Interviewer: The target is a short chain dehydrogenase from Gammaproteobacteria.

Target sequence: MSVLITGSTDGIGLATAKQLVGQGVDVALHGRNPDKLDAALADVKGVSKGSTVTAFAADLSDLEQVASLAETVLYWTAAAPRGF

Starting minibinder: QSLTDLLARIVAYFAKNGGLPIDVNPFAVDKDNKKTDDDLVKAILKAIKEAKKKSKNPDAPDLFIVVVDGDDEDAKDDALAQAKKLLQQ

A model of the two together, with the target as the first chain:
């Protein structure tokens, strides 16, 4: 089970991501600022109980970045949690 | 101007073209900000459970796309217009 949460580098999005990983949901974080995203990723990984946590930086006002985000998150979802 | 719906549709379009059996589910967050993170988590988990009931392939991963009210709303009209063109193929 995979959830992409846009705008999840702070605020209610980050809090939501942390609760979801605490309940075993695989979560992908998203934000425009890669430094804030890296910090949020570390924070959410700290509360994970073995679920996958990853992060994708994208500026959603840019269609090419929206398309890249869509492809990347799709590939991530197809791969996780595959086991084999 | 629901970015959640457009992003989910683009992801679903790519999954279909790539032959990937992934169920893509948009979830839009109310901008009024009357919800707490506890309320959002409950709503997301309920929606996940309901999507699992509808799954056409129970072994395939489900993807949920949640858009939390962010900082990009005003710059999105051009991206939305271009995304709509892509989806009209």
């Amino acid at each position: 089970m995979s959830v992409l949460i846009t705008g999840s580098t702070d605020g209610i999005g980050l809090a939501t991501a942390k609760q979801l990983v605490g309940q075993g949901v695989d979560v992908a974080l998203h934000g425009r600022n890669p430094d804030k995203l890296d910090a949020a990723l570390a924070d959410v990984k700290g509360v994970s109980k073995g679920s996958t946590v990853t992060a994708f930086a994208a500026d959603l006002s840019d269609l090419e970045q929206v398309a890249s985000l869509a492809e990347t998150v799709l590939y991530w979802t197809a791969a996780a949690p595959r086991g084999f | 101007q629901s970015l959640t719906d457009l992003l989910a549709r683009i992801v679903a379009y790519f999954a279909k073209n790539g032959g990937l059996p992934i169920d893509v589910n948009p979830f839009a967050v109310d901008k009024d900000n009357k919800k707490t993170d506890d309320d959002l988590v409950k709503a997301i988990l309920k929606a996940i459970k309901e999507a699992k009931k509808k799954s056409k392939n129970p072994d395939a991963p489900d993807l949920f796309i949640v858009v939390v009210d962010g900082d990009d709303e005003d710059a999105k009209d051009d991206a939305l217009a271009q995304a709509k063109k892509l989806l009209q193929q």

Designer: Every structure and binding effect here is a computer prediction, not a measurement.

Interviewer: What do F14W, L63I and F64H do to the starting binder?

Designer: Binder Phe14, in helix 1, rests on target Ala67, Ala70 and Glu71. In binder strand 2, Leu63 touches target Ser2 and Val73, while Phe64 meets target Val3 and pairs its backbone with target Ser2 and Leu4. Computed binding goes down sharply, so the start remains the reference. No reliable pose emerges to show which edit is responsible.

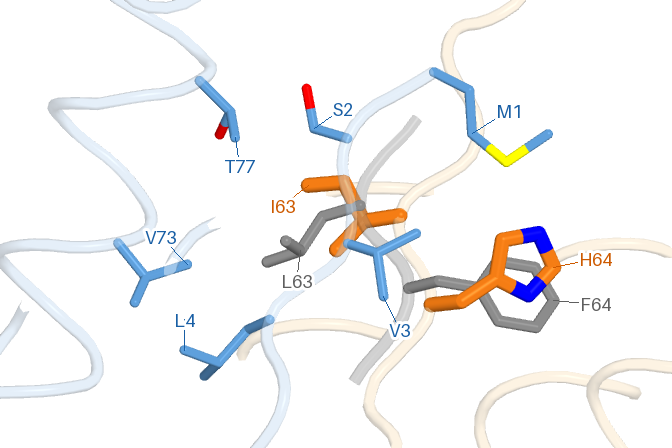
F64H and L63I near target Ser2, Val3 and Val73, with old side chains gray, new ones orange and target residues blue. In every panel, a dashed line is a polar contact in that particular model; only those that persist from model to model count as bonds in the text.

Interviewer: What about F14L, T36S and P61K?

Designer: Binder Phe14 lies against the helix around target Ala70, loop residue Thr36 grazes target Ile12, and Pro61 in strand 2 touches target Thr77. Predicted affinity increases, and this mutant becomes the reference. Binder Leu14 retains target Ala70 and Glu71, Lys61 retains target Thr77, and Ser36 has no lasting contact. Leucine may fit the helix more easily than a ring, though no edit is isolated.

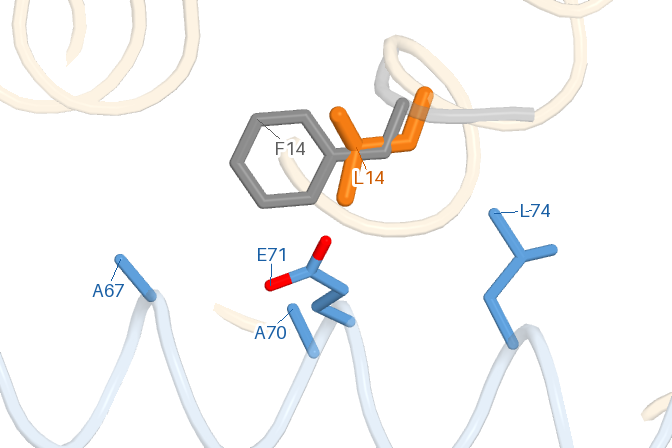
F14L beside target Ala67, Ala70, Glu71 and Leu74.

Interviewer: And I44L, L63V and A83N?

Designer: Binder Ile44, in helix 2, touches target Leu20, and binder Leu63 touches target Ser2 and Val73. Ala83, in binder helix 3, meets the target's own Leu63. The result is a predicted loss. Binder Leu44 keeps its partner, but Val63 trades both of its own for target Thr77, and Asn83 makes little contact. Valine may be too short to reach target Val73.

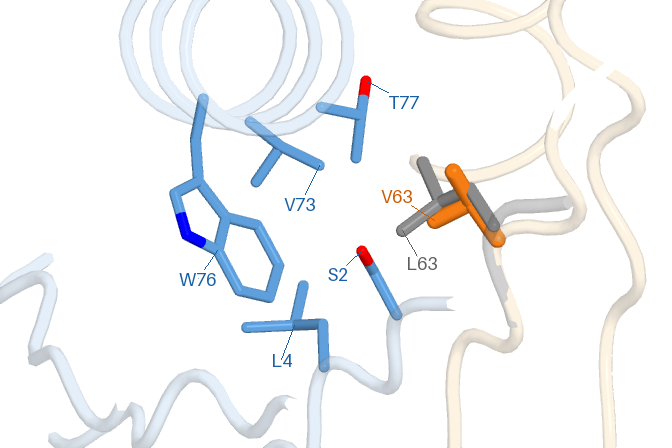
L63V among target Ser2, Val73 and Thr77.

Interviewer: How do K52A, L63Y and V66I fare?

Designer: Binder Lys52, in helix 2, brushes target Met1, and Leu63 spans target Ser2 and Val73. Binder Val66, in strand 2, sits against target Ile5 and makes backbone hydrogen bonds to target Leu4 and Thr6. Predicted affinity decreases greatly, with no dependable pose. Both strand edits add bulk, which could crowd the paired strands.

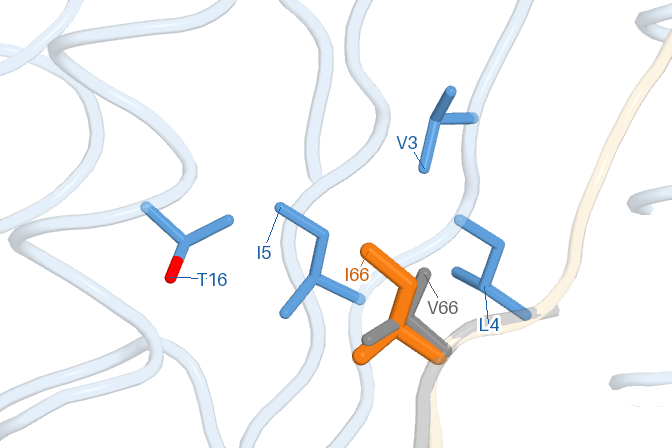
V66I near target Val3, Leu4, Ile5 and Thr16.

Interviewer: What happens with D38V, I44N and I48V in helix 2?

Designer: Binder Asp38 hydrogen-bonds to target Gln19, Ile44 touches target Leu20, and Ile48 touches target Met1. Computed binding holds about level, and the reference stays. Binder Val38 now lies against target Ile12, Thr16 and Gln19, while Asn44 lets go and Val48 only skims its partner. The new packing may offset what is lost.

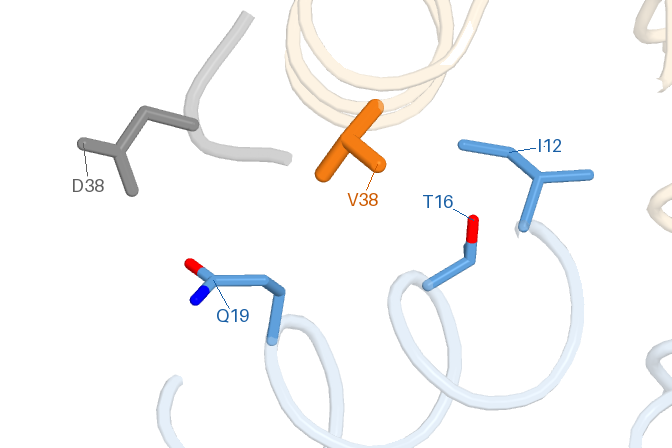
D38V near target Ile12, Thr16 and Gln19, with the old binder overlaid on the new pose.

Interviewer: What about L14E, I22T and D71A?

Designer: Binder Leu14 touches target Ala70 and Glu71, and Ile22, in strand 1, covers target Leu74, Thr77 and Ala78. Binder loop residue Asp71 has no regular partner. There is a large predicted loss, and no trustworthy pose. Polar replacements probably suit this mostly nonpolar helix face poorly, and glutamate may also repel target Glu71.

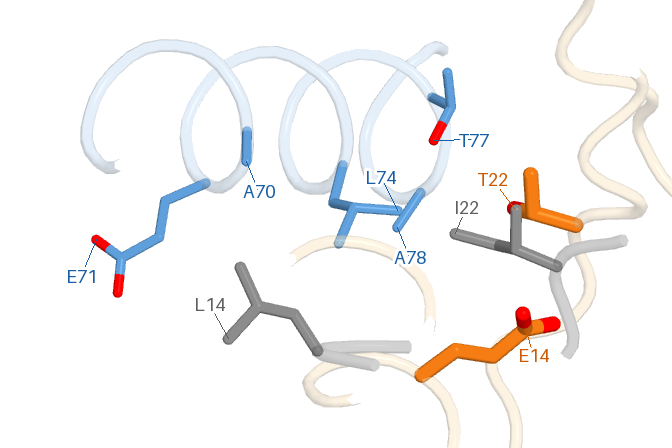
I22T and L14E along target Ala70, Glu71, Leu74, Thr77 and Ala78.

Interviewer: And L20V, D37L and A83P?

Designer: Binder loop residue Leu20 touches target Leu74, Asp37 in helix 2 touches target Ile12 and Ala15, and Ala83 touches target Leu63. Predicted affinity is essentially unchanged, so nothing is kept. Binder Val20 holds its contact, Leu37 adds target Thr16 and Gln19, and Pro83 disengages. Proline tends to disturb helices, which might cancel any benefit from leucine.

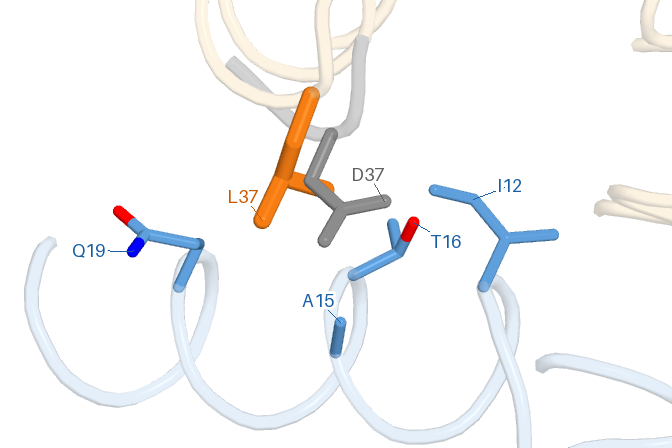
D37L beside target Ile12, Ala15, Thr16 and Gln19.

Interviewer: What do K61E, F64Q and I65M do in strand 2?

Designer: Binder Lys61 touches target Thr77, and Ile65 grazes target Leu4. Binder Phe64 lies against target Met1 and Val3, alongside its backbone pairing. Computed binding goes down steeply, and the pose is uncertain. Both mutants with a polar residue at binder position 64 lose heavily, suggesting a need for nonpolar packing there, though each carries other edits.

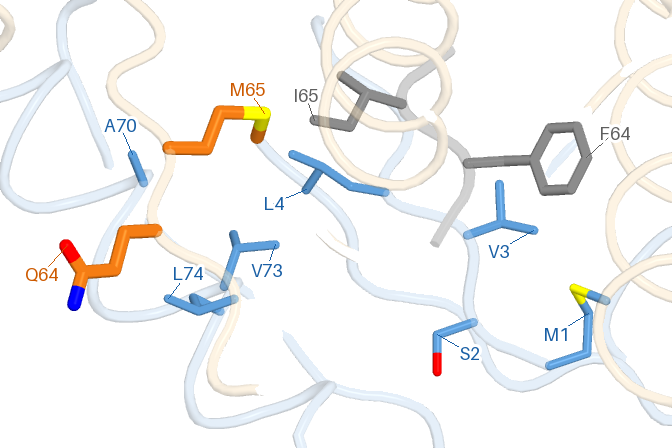
F64Q and I65M near target Met1, Val3 and Leu4, with the mutant overlaid on the earlier design's pose.

Interviewer: How about D37A, I48Y and V66N?

Designer: Binder Asp37 meets target Ile12 and Ala15, Ile48 meets target Met1, and Val66 meets target Ile5. This brings a large predicted loss. The pose shifts, with binder Ala37 keeping only target Ala15 and Tyr48 still on target Met1. Binder Asn66 preserves the backbone hydrogen bonds but loses target Ile5. Taken with the isoleucine mutant, this hints that the site prefers something both small and nonpolar.

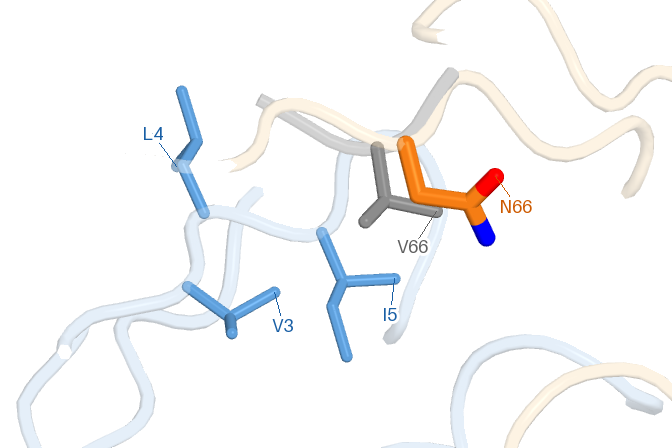
V66N against target Val3, Leu4 and Ile5.

Interviewer: What comes of N25Q, D38E and V67H?

Designer: Binder Asn25, in strand 1, has no stable contact, Asp38 hydrogen-bonds to target Gln19, and Val67, in strand 2, brushes target Thr6. Computed binding hardly moves, and the reference stands. Binder His67 gains a hydrogen bond to target Thr6, while Glu38 and Gln25 have no partner. One hydrogen bond may simply replace another.

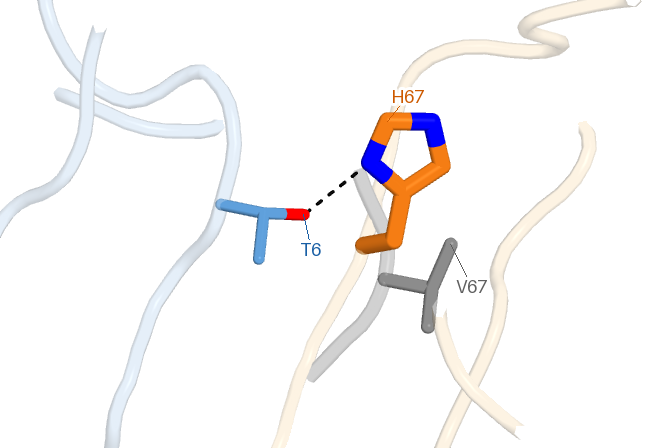
V67H beside target Thr6.

Interviewer: And V11I, L20I and V67S?

Designer: Binder Val11, in helix 1, touches target Ala70 and Leu74. Binder Leu20 also meets target Leu74, and Val67 skims target Thr6. There is no clear predicted gain or loss, so these edits are dropped. Binder Ile11 reaches target Val73 as well, while the other two positions keep their contacts. The extra reach apparently counts for little in this combination.

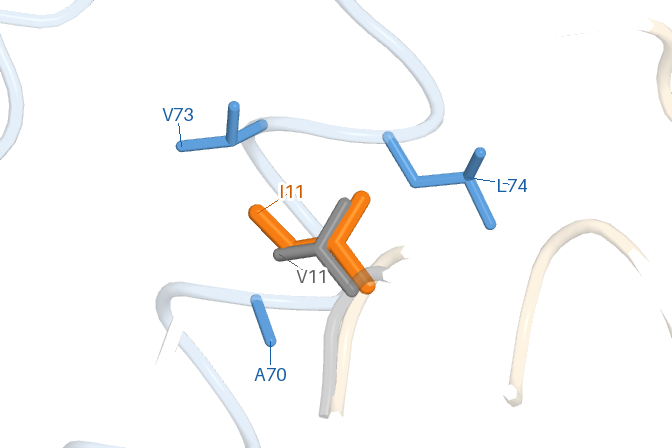
V11I near target Ala70, Val73 and Leu74.

Interviewer: What if V11I comes with I10L and D62I?

Designer: Binder Ile10 and Val11 both rest on target Ala70, the latter also on target Leu74. Binder Asp62, in strand 2, touches target Met1 and pairs its backbone with target Ser2. Computed binding goes up, making this the reference. Binder Ile11 again adds target Val73, while Leu10 and Ile62 keep the same partners. Since V11I also appears in a neutral mutant, the other edits may matter, but the contacts don't explain how.

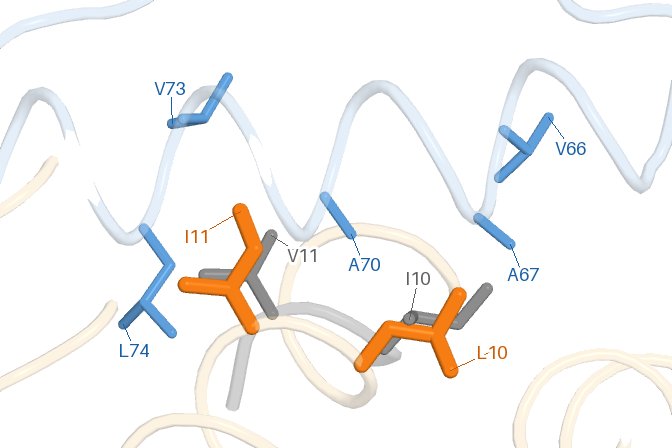
V11I and I10L along target Ala70, Val73 and Leu74.

Interviewer: How do K35M, I48A and L63R fare?

Designer: Binder loop residue Lys35 grazes target Ile12, Ile48 touches target Met1, and Leu63 touches target Ser2 and Val73. Predicted affinity decreases. Binder Met35 and Ala48 keep their partners, but Arg63 turns to target Thr77 and hydrogen-bonds to its backbone. Binder helix 2 also loses packing against target Leu20 and Gln23. The new bond probably cannot repay the lost packing.

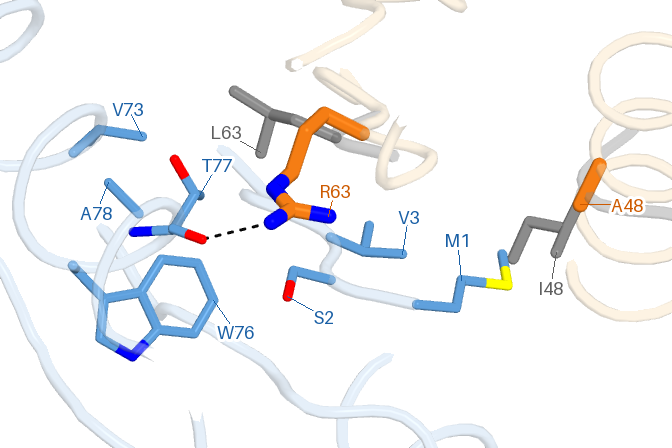
L63R and I48A near target Met1, Ser2, Val73 and Thr77.

Interviewer: What about G18K, V67H and D74E?

Designer: Binder Gly18, in helix 1, and Asp74, in a loop, make no consistent contact, while Val67 brushes target Thr6. This is a predicted gain, and the mutant becomes the reference. Binder Lys18 lies along target Leu74 and Tyr75, hydrogen-bonding to the tyrosine. Binder His67 bonds to target Thr6, and Glu74 stays free. Lysine, with its nonpolar stem and polar tip, is a plausible contributor, since the earlier V67H mutant is neutral, but it is never tested alone.

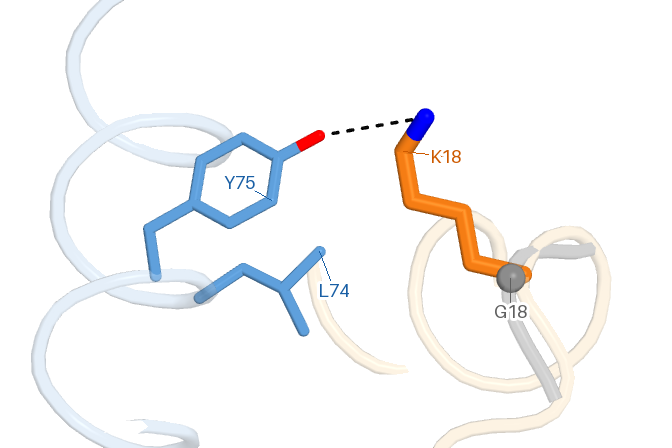
G18K beside target Leu74 and Tyr75.

Interviewer: And R9Q, I22V and A79I?

Designer: Binder Arg9, in helix 1, has no regular partner, Ile22 touches target Thr77 and Ala78, and Ala79, in helix 3, skims target Leu63. Computed binding goes down. Binder Val22 adds target Leu74 and Ile79 settles on target Leu63, yet binder Leu14 and Lys18 lose the former and Ala83 loses the latter. The new contacts may displace more useful ones.

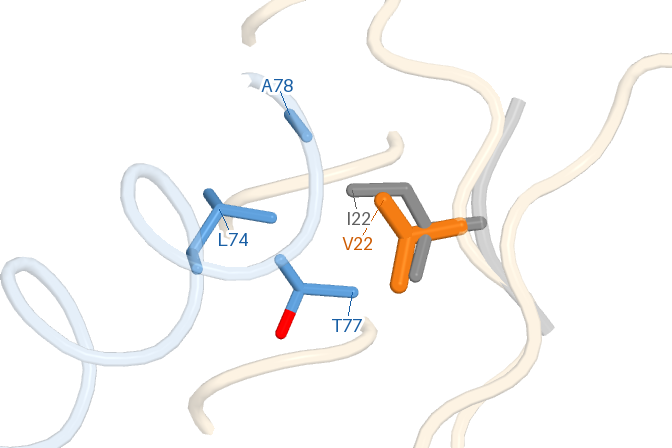
I22V near target Leu74, Thr77 and Ala78.

Interviewer: What happens with L40M, A75L and K85E?

Designer: Binder Leu40, in helix 2, touches target Ile12. Binder Ala75, in a loop, and Lys85, in helix 3, lack lasting contacts. Predicted affinity stays about the same, and the reference is retained. Binder Met40 only grazes target Thr16, and the other two remain unengaged, suggesting that these positions tolerate change.

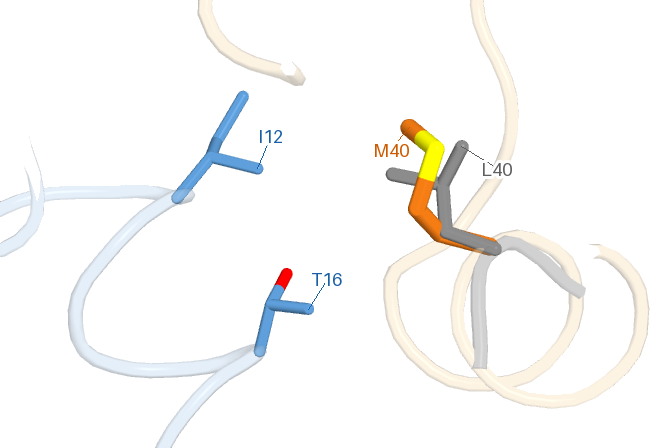
L40M near target Ile12 and Thr16.

Interviewer: Which design is best overall?

Designer: The one carrying F14L, T36S, P61K, I10L, V11I, D62I, G18K, V67H and D74E. Its predicted affinity is far above the start's, and its interface is modelled with confidence.

Final sequence: QSLTDLLARLIAYLAKNKGLPIDVNPFAVDKDNKKSDDDLVKAILKAIKEAKKKSKNPDAKILFIVHVDGDDEEAKDDALAQAKKLLQQ

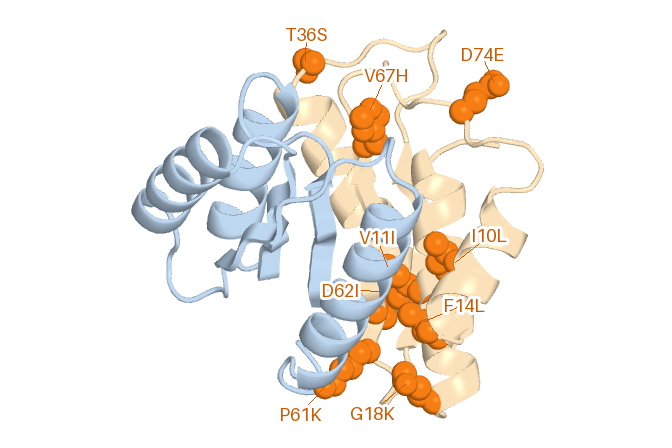
The final complex, with the target pale blue, the binder pale orange and side chains that differ from the start as orange spheres.

Interviewer: What does this target want from a binder?

Designer: The predictions favor a binder strand paired with the backbone of target Ser2, Leu4 and Thr6, carrying well-fitted nonpolar side chains: binder Leu63, Phe64 and Val66. Every mutant altering one of those three shows a predicted loss, although the edits always come in groups.

They also favor covering the target helix from Ala70 to Ala78 with aliphatic residues at binder positions 10, 11, 14, 20 and 22. Binder Lys18 and His67 can add hydrogen bonds to target Tyr75 and Thr6, and binder helix 2 appears more forgiving.

The predictions argue against resizing those three strand residues, making them polar, or putting polar residues at binder positions 14 and 22. Extra contacts alone need not raise computed binding, especially when existing packing is given up.